A binder for this site on Pyrin domain containing 1, from Metatheria, had to cover a surface where nonpolar side chains lay among charged and polar groups, spread over helices and loops. Burying such a surface means displacing water, and each polar group that loses its water needs a new partner. All structures and changes in binding described here came from computational prediction, and none was measured in an experiment.

Target sequence: MPGGRDLILTALDNLTEDEFKRFKSKLLTVPLRDGFNRIPRGILHDLDRLDLTDRIISYYLEDYGTELTVQVLLDIGMREEAVRLQQAA

Starting minibinder, 87 residues: SAAEKLAEARRIKARIRELREEALRMQKEGPASKEQVAAFLRRVFPGQIDRIFELEAAGRLDELLRVLKQQERKTVAALERIKAASQ

The two are predicted to dock like this:
Amino acid sequence: MPGGRDLILTALDNLTEDEFKRFKSKLLTVPLRDGFNRIPRGILHDLDRLDLTDRIISYYLEDYGTELTVQVLLDIGMREEAVRLQQAA
Amino acid sequence: SAAEKLAEARRIKARIRELREEALRMQKEGPASKEQVAAFLRRVFPGQIDRIFELEAAGRLDELLRVLKQQERKTVAALERIKAASQ
């Protein structure tokens, strides 16, 4: 079974460059669970999909990181990608 | 060797992750309050997450291990505080 890291990376790899830019932009403002910190704008700006996946896991852990990724995908209108990730998790 | 140090770093990262996930399970299963877990996450959230990535990319493996071991100790201590307060 693919792990949460692999699932997140696959979801990000399926985004076009415009969609990925919107994903990173939404990640700056999406509400976070109490106790978790926001990835700073300066760090987020330069991350590619692989690096962002690893940062999400480090900041948010696998379970919450996956949940957060689903929420951000929904917020930017990527409903099919969000459902695919949610169902695979 | 460098390979051995990278393997150790991966093990420590995995252990830190498991400890943080254990705190989340304690909230879900009832022994820890939402407030205790949020405080734990904030206390052990490494302000050094970005530094850890930088050190690894730079190949500064001895410093990487020192930072990870320090973070591991903080995480263990913080989790033990939740366990003690819950019982």

In the starting model, binder helix 1 laid Arg17, Arg20 and Glu21 against target Leu61, and Leu24 against target Phe36. Helix 2 ran along the target loop from Asp34 to Asn37, using Ala38, Leu41, Arg42 and Phe45. Helix 3 presented Ile49, Asp50 and Phe53 to the target helix carrying Asp54, Arg55, Ser58 and Tyr59. Each candidate was made from the running best, initially this design, and compared with it.

The first candidate combined R20F and F53N and was predicted to bind far worse. Binder Arg20 had hydrogen-bonded to the backbone of target Ser58 and Tyr59, while binder Phe53 had rested against target Asp54, Arg55 and Ser58. The changes removed a hydrogen-bond donor at one position and an aromatic face at the other. No reliable pose emerged, and either change could have been responsible.

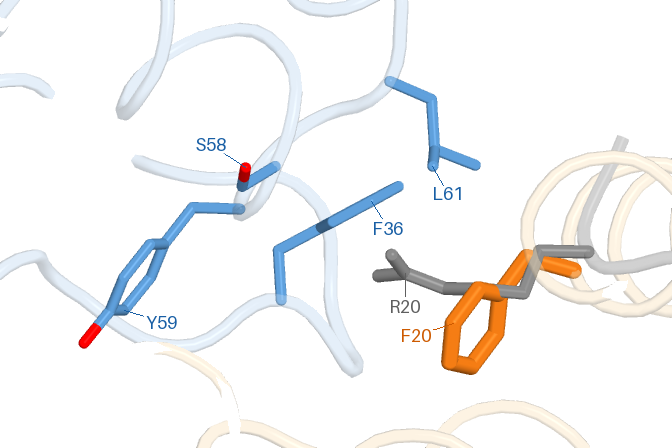
R20F beside target Phe36, Ser58, Tyr59 and Leu61, with the old side chain in gray, the new one in orange and target residues in blue. Throughout, dashed lines are the polar contacts of just the one model drawn; the text goes by what most predictions agree on, which may be fewer bonds.

F53N alone was also predicted to bind far worse, so this change needed no help from R20F to cause a large loss. The binder again could not be placed with confidence. A phenyl ring can cover the carbon portions of polar side chains such as target Asp54, Arg55 and Ser58, and the smaller, polar asparagine probably could not supply that packing.

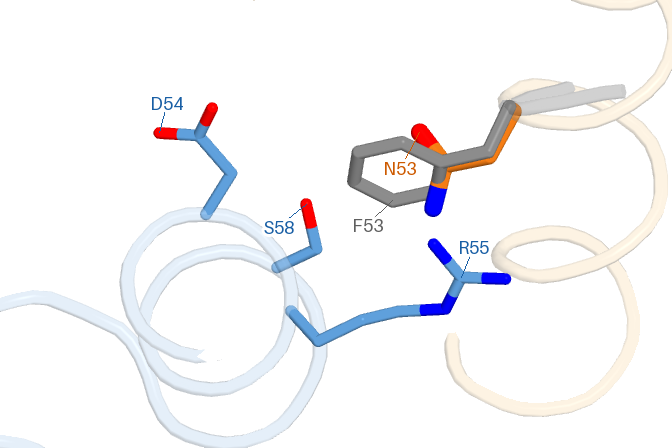
F53N laid onto the earlier design's pose, with target Asp54, Arg55 and Ser58.

With D50Y, in helix 3, the design was predicted to bind far worse. Binder Asp50 had formed a salt bridge with target Arg55, hydrogen-bonded to target Tyr59 and sat against target Ile43. The variant gave no dependable pose, but a bulky, neutral ring would be expected to forfeit the charge pairing and fit poorly where a short carboxylate had been.

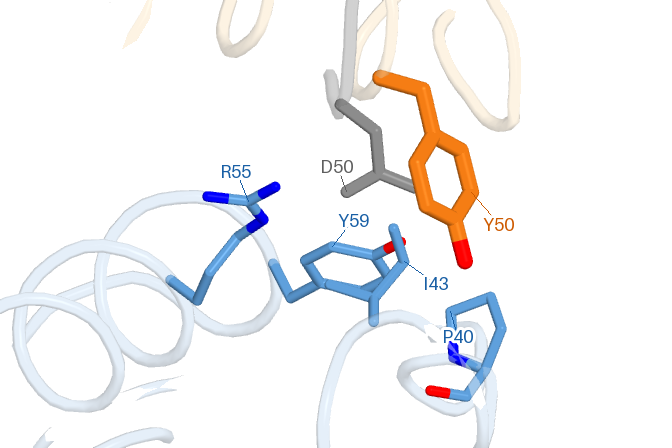
D50Y laid onto the earlier design's pose, among target Pro40, Ile43, Arg55 and Tyr59.

Pairing R17K with F53I gave a candidate predicted to bind far worse, with an uncertain placement on the target. Lysine kept the positive charge of binder Arg17, which had leaned on target Leu61. Isoleucine kept position 53 hydrophobic but replaced a flat ring with a branched chain. The F53N result made the missing ring the likelier cause, although the two changes were not separated.

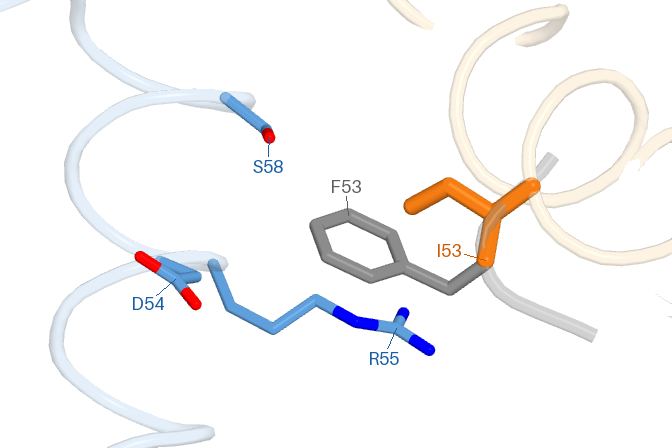
F53I shown with target Asp54, Arg55 and Ser58.

The F53W candidate was predicted to bind far worse too. Tryptophan preserved an aromatic face for target Asp54, Arg55 and Ser58, yet no convincing complex formed in the model. Aromatic character was evidently insufficient, and the position seemed to depend on the particular size and shape of phenylalanine.

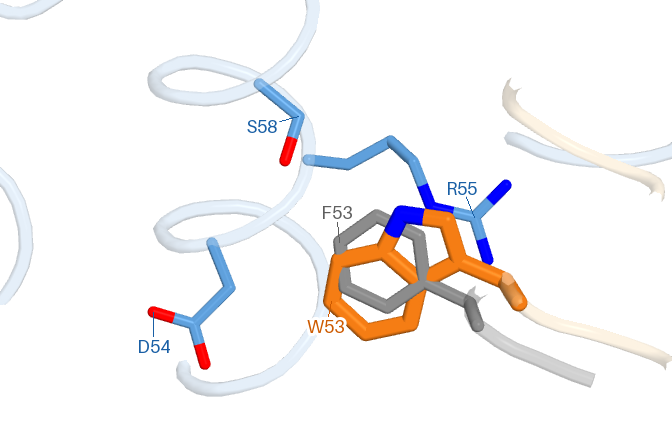
F53W next to target Asp54, Arg55 and Ser58.

E21R and F45T, made together, were predicted to bind better. Binder Glu21 had lain against target Leu61, close to the like charge of target Glu62, whereas Arg21 only grazed Leu61. Binder Phe45 had packed against target Asn37 and Tyr59, which Thr45 scarcely reached. Since packing diminished at both positions, relief of charge repulsion was a plausible explanation, as was a small polar residue suiting the neighborhood of Asn37. Neither change could be credited alone, and both entered the running best.

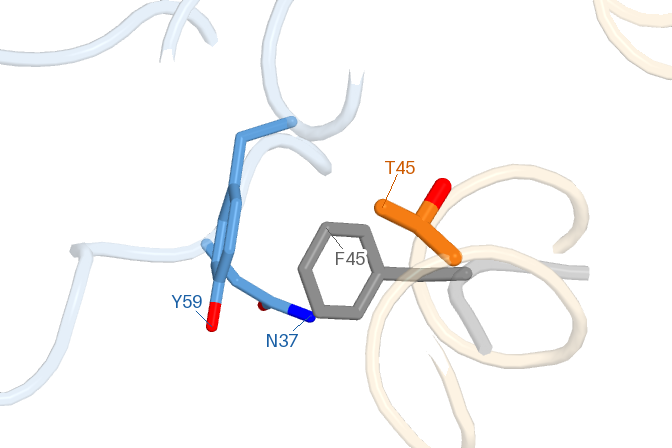
F45T with target Asn37 and Tyr59.

A candidate carrying Q27V and L41V was predicted to bind far worse than this new running best. Binder Gln27 had brushed target Arg33, and Val27 found no consistent partner. Binder Leu41 had covered target Gly35 and Phe36, while the shorter Val41 just skimmed Gly35. Binder Ala38 also lost its packing against target Asp34. Helix 2 appeared to have loosened from the loop, though the share of each change was unknown.

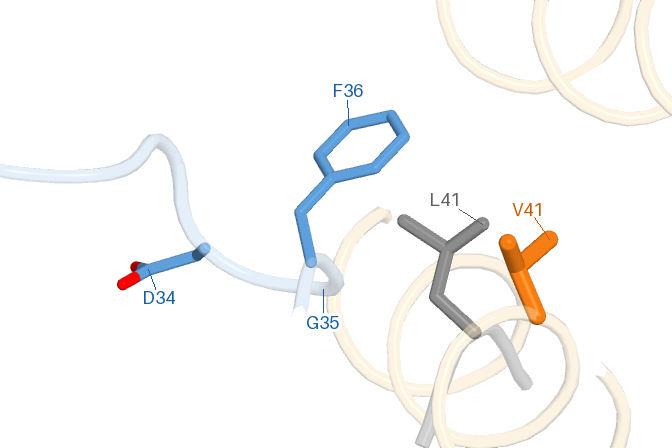
L41V alongside target Asp34, Gly35 and Phe36.

After A38L and P46I, predicted binding was about the same. Binder Leu38 extended alanine's contact with target Asp34 to Gly35, and binder Lys34 gained a salt bridge to target Asp34. In the binder loop between helices 2 and 3, Ile46 touched target Asn37 as lightly as proline had. The added contacts brought no net advantage, and neither change was kept.

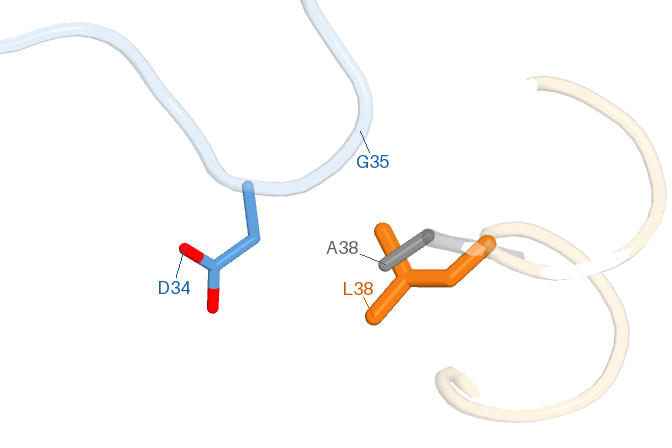
A38L beside target Asp34 and Gly35.

L41Y produced a candidate predicted to bind far worse. Binder Tyr41 lay against target Gly35 and Phe36 just as leucine had, so the contacts did not explain the loss. The rigid ring or its hydroxyl may have been harder to accommodate against the loop.

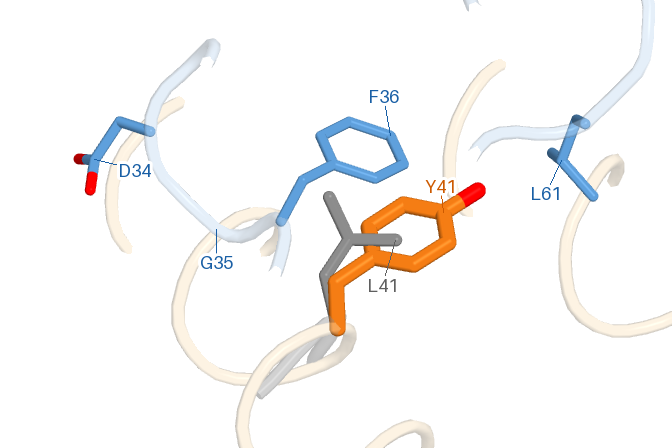
L41Y with target Asp34, Gly35, Phe36 and Leu61.

The helix 3 variant I49W was predicted to bind far worse. Binder Ile49 had fitted against target Ser58 and Tyr59, the same residues whose backbone binder Arg20 engaged. With tryptophan, the model offered no trustworthy pose. The large indole may have crowded this closely fitted region.

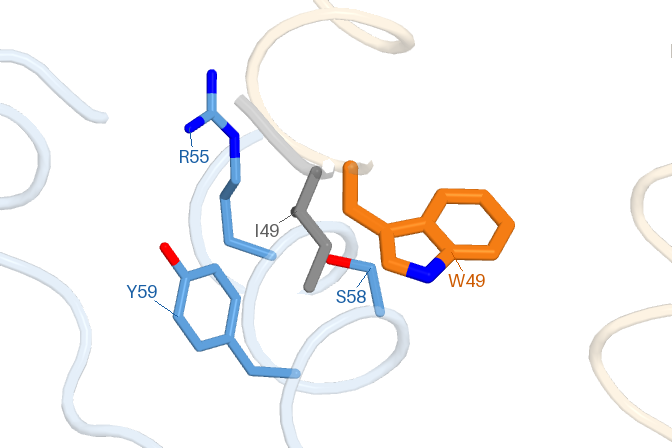
I49W near target Arg55, Ser58 and Tyr59.

With the charge reversal R17D, in helix 1, the binder was predicted to bind better. Arginine and aspartate both rested on target Leu61, leaving the gain unexplained by contacts. One possibility was that an acid about a helical turn from binder Arg20 and Arg21 eased a cluster of positive charge and steadied those side chains. R17D joined E21R and F45T in the running best.

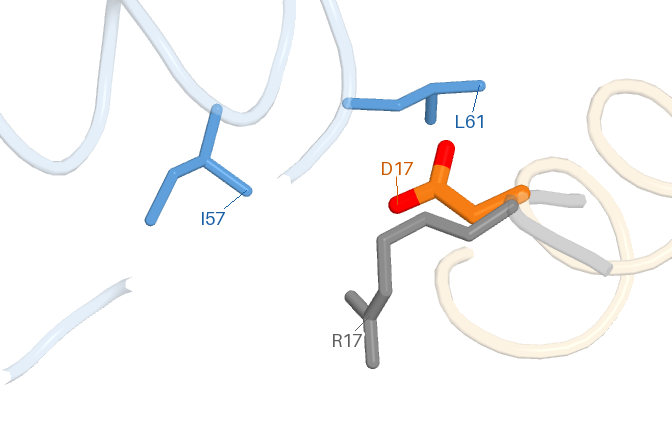
R17D with target Ile57 and Leu61.

On that background, the F53Q candidate was predicted to bind far worse. Binder Gln53 still met target Arg55 but gave up the packing that phenylalanine had made with target Asp54 and Ser58. Together with the asparagine, isoleucine and tryptophan variants, this suggested that the patch called for a flat, nonpolar side chain of just the right breadth.

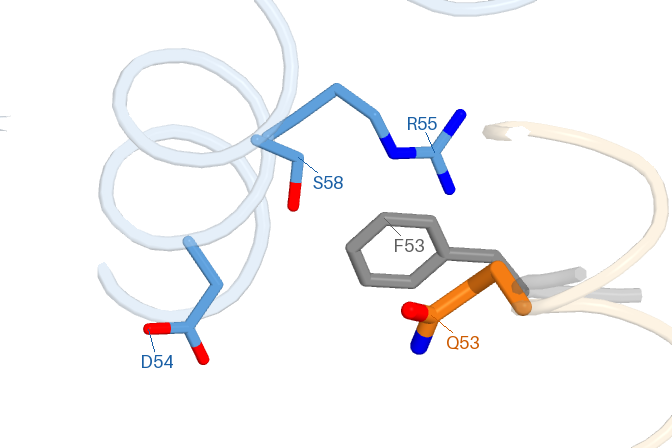
F53Q beside target Asp54, Arg55 and Ser58.

R20I left the design predicted to bind far worse. Binder Ile20 retained contact with target Leu61 but could not donate arginine's hydrogen bonds to the backbone of target Ser58 and Tyr59. Binder Asp17 also came away from Leu61, and a new hydrogen bond from binder Thr45 to target Asn37 did not make up the difference. The value of Arg20 therefore seemed to lie largely in its guanidinium group, a natural partner for backbone carbonyls.

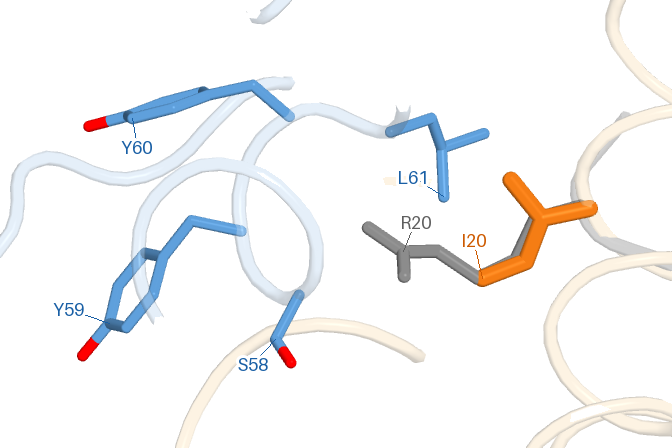
R20I with target Ser58, Tyr59, Tyr60 and Leu61.

The I49P candidate was predicted to bind worse. Where binder Ile49 had packed against target Ser58 and Tyr59, proline made no lasting contact with the target. The penalty was smaller than for tryptophan, suggesting that lost packing was more tolerable here than excess bulk, though proline could also have altered the helix backbone.

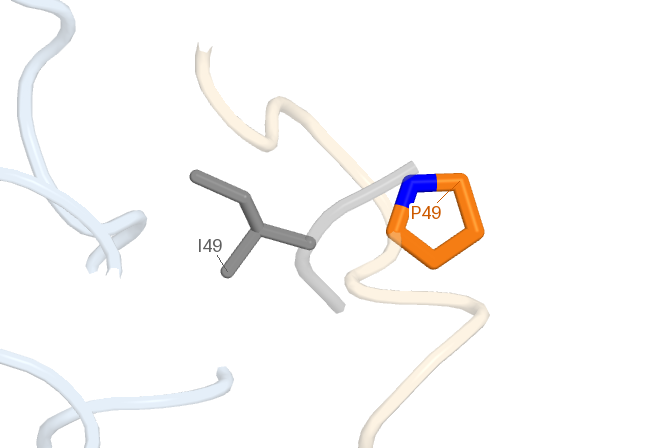
I49P, with the old binder laid onto the new pose and no target residue near enough to be drawn.

Making P46L in the binder loop gave a design predicted to bind better. Leucine, like proline, only brushed target Asn37, but the contacts around it shifted. Binder Thr45 and the backbone of binder Arg42 both gained hydrogen bonds to Asn37, while Arg42 lost its salt bridge to target Asp34 and binder Leu41 its packing against target Phe36. Leucine may have let the end of helix 2 settle differently. Removing proline was not clearly sufficient, since P46I had brought no gain when paired with A38L on an earlier background. P46L was carried forward.

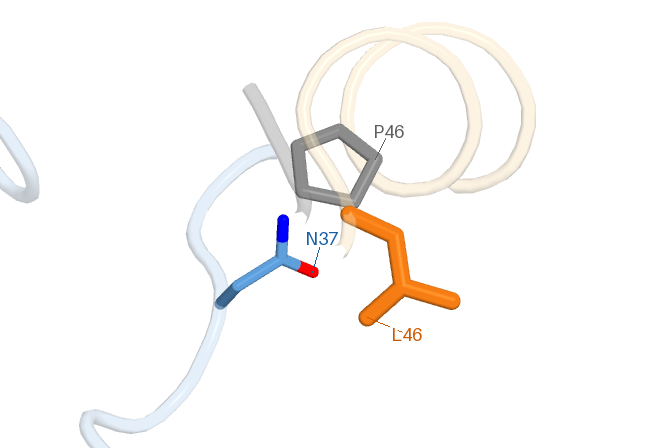
P46L next to target Asn37.

R20F, now on its own, was predicted to bind far worse than the running best. Phenylalanine had no side-chain donor for the backbone of target Ser58 and Tyr59, and the binder's position became uncertain. This agreed with R20I: a nonpolar residue beside target Leu61 apparently could not substitute for those hydrogen bonds.

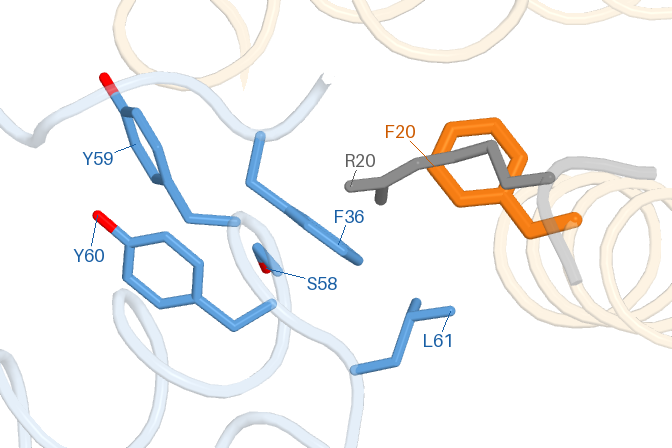
R20F among target Phe36, Ser58, Tyr59, Tyr60 and Leu61.

The best design overall carried R17D, E21R, F45T and P46L, and was predicted to bind far better than the start.

Its sequence: SAAEKLAEARRIKARIDELRREALRMQKEGPASKEQVAAFLRRVTLGQIDRIFELEAAGRLDELLRVLKQQERKTVAALERIKAASQ

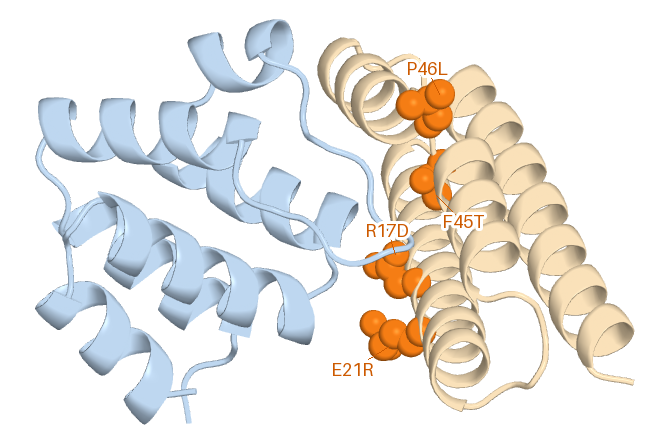
The whole final complex, with the target in pale blue, the binder in pale orange and side chains that differ from the start as orange spheres.

The predictions favored a binder anchored on the target stretch from Asp54 to Leu61. That meant arginine at binder position 20 to reach the backbone of target Ser58 and Tyr59, a medium-sized aliphatic residue at 49 to pack against them, aspartate at 50 to pair with target Arg55 and Tyr59, and phenylalanine at 53 to span target Asp54, Arg55 and Ser58. Along the target loop, binder Leu24, Ala38 and Arg42 supplied packing, and the preferred arrangement had leucine at 46, with Thr45 and the Arg42 backbone hydrogen-bonded to target Asn37.

Near target Leu61 and Glu62, the predictions preferred aspartate at binder position 17 and, in combination with Thr45, arginine over glutamate at 21. They disfavored nonpolar replacements at 20, large aromatics at 41, 49 or 50, proline at 49, valines at 27 and 41 together, and every tested departure from Phe53. The predicted gains came from adjusting charge and loop contacts around the anchoring residues while leaving those residues intact.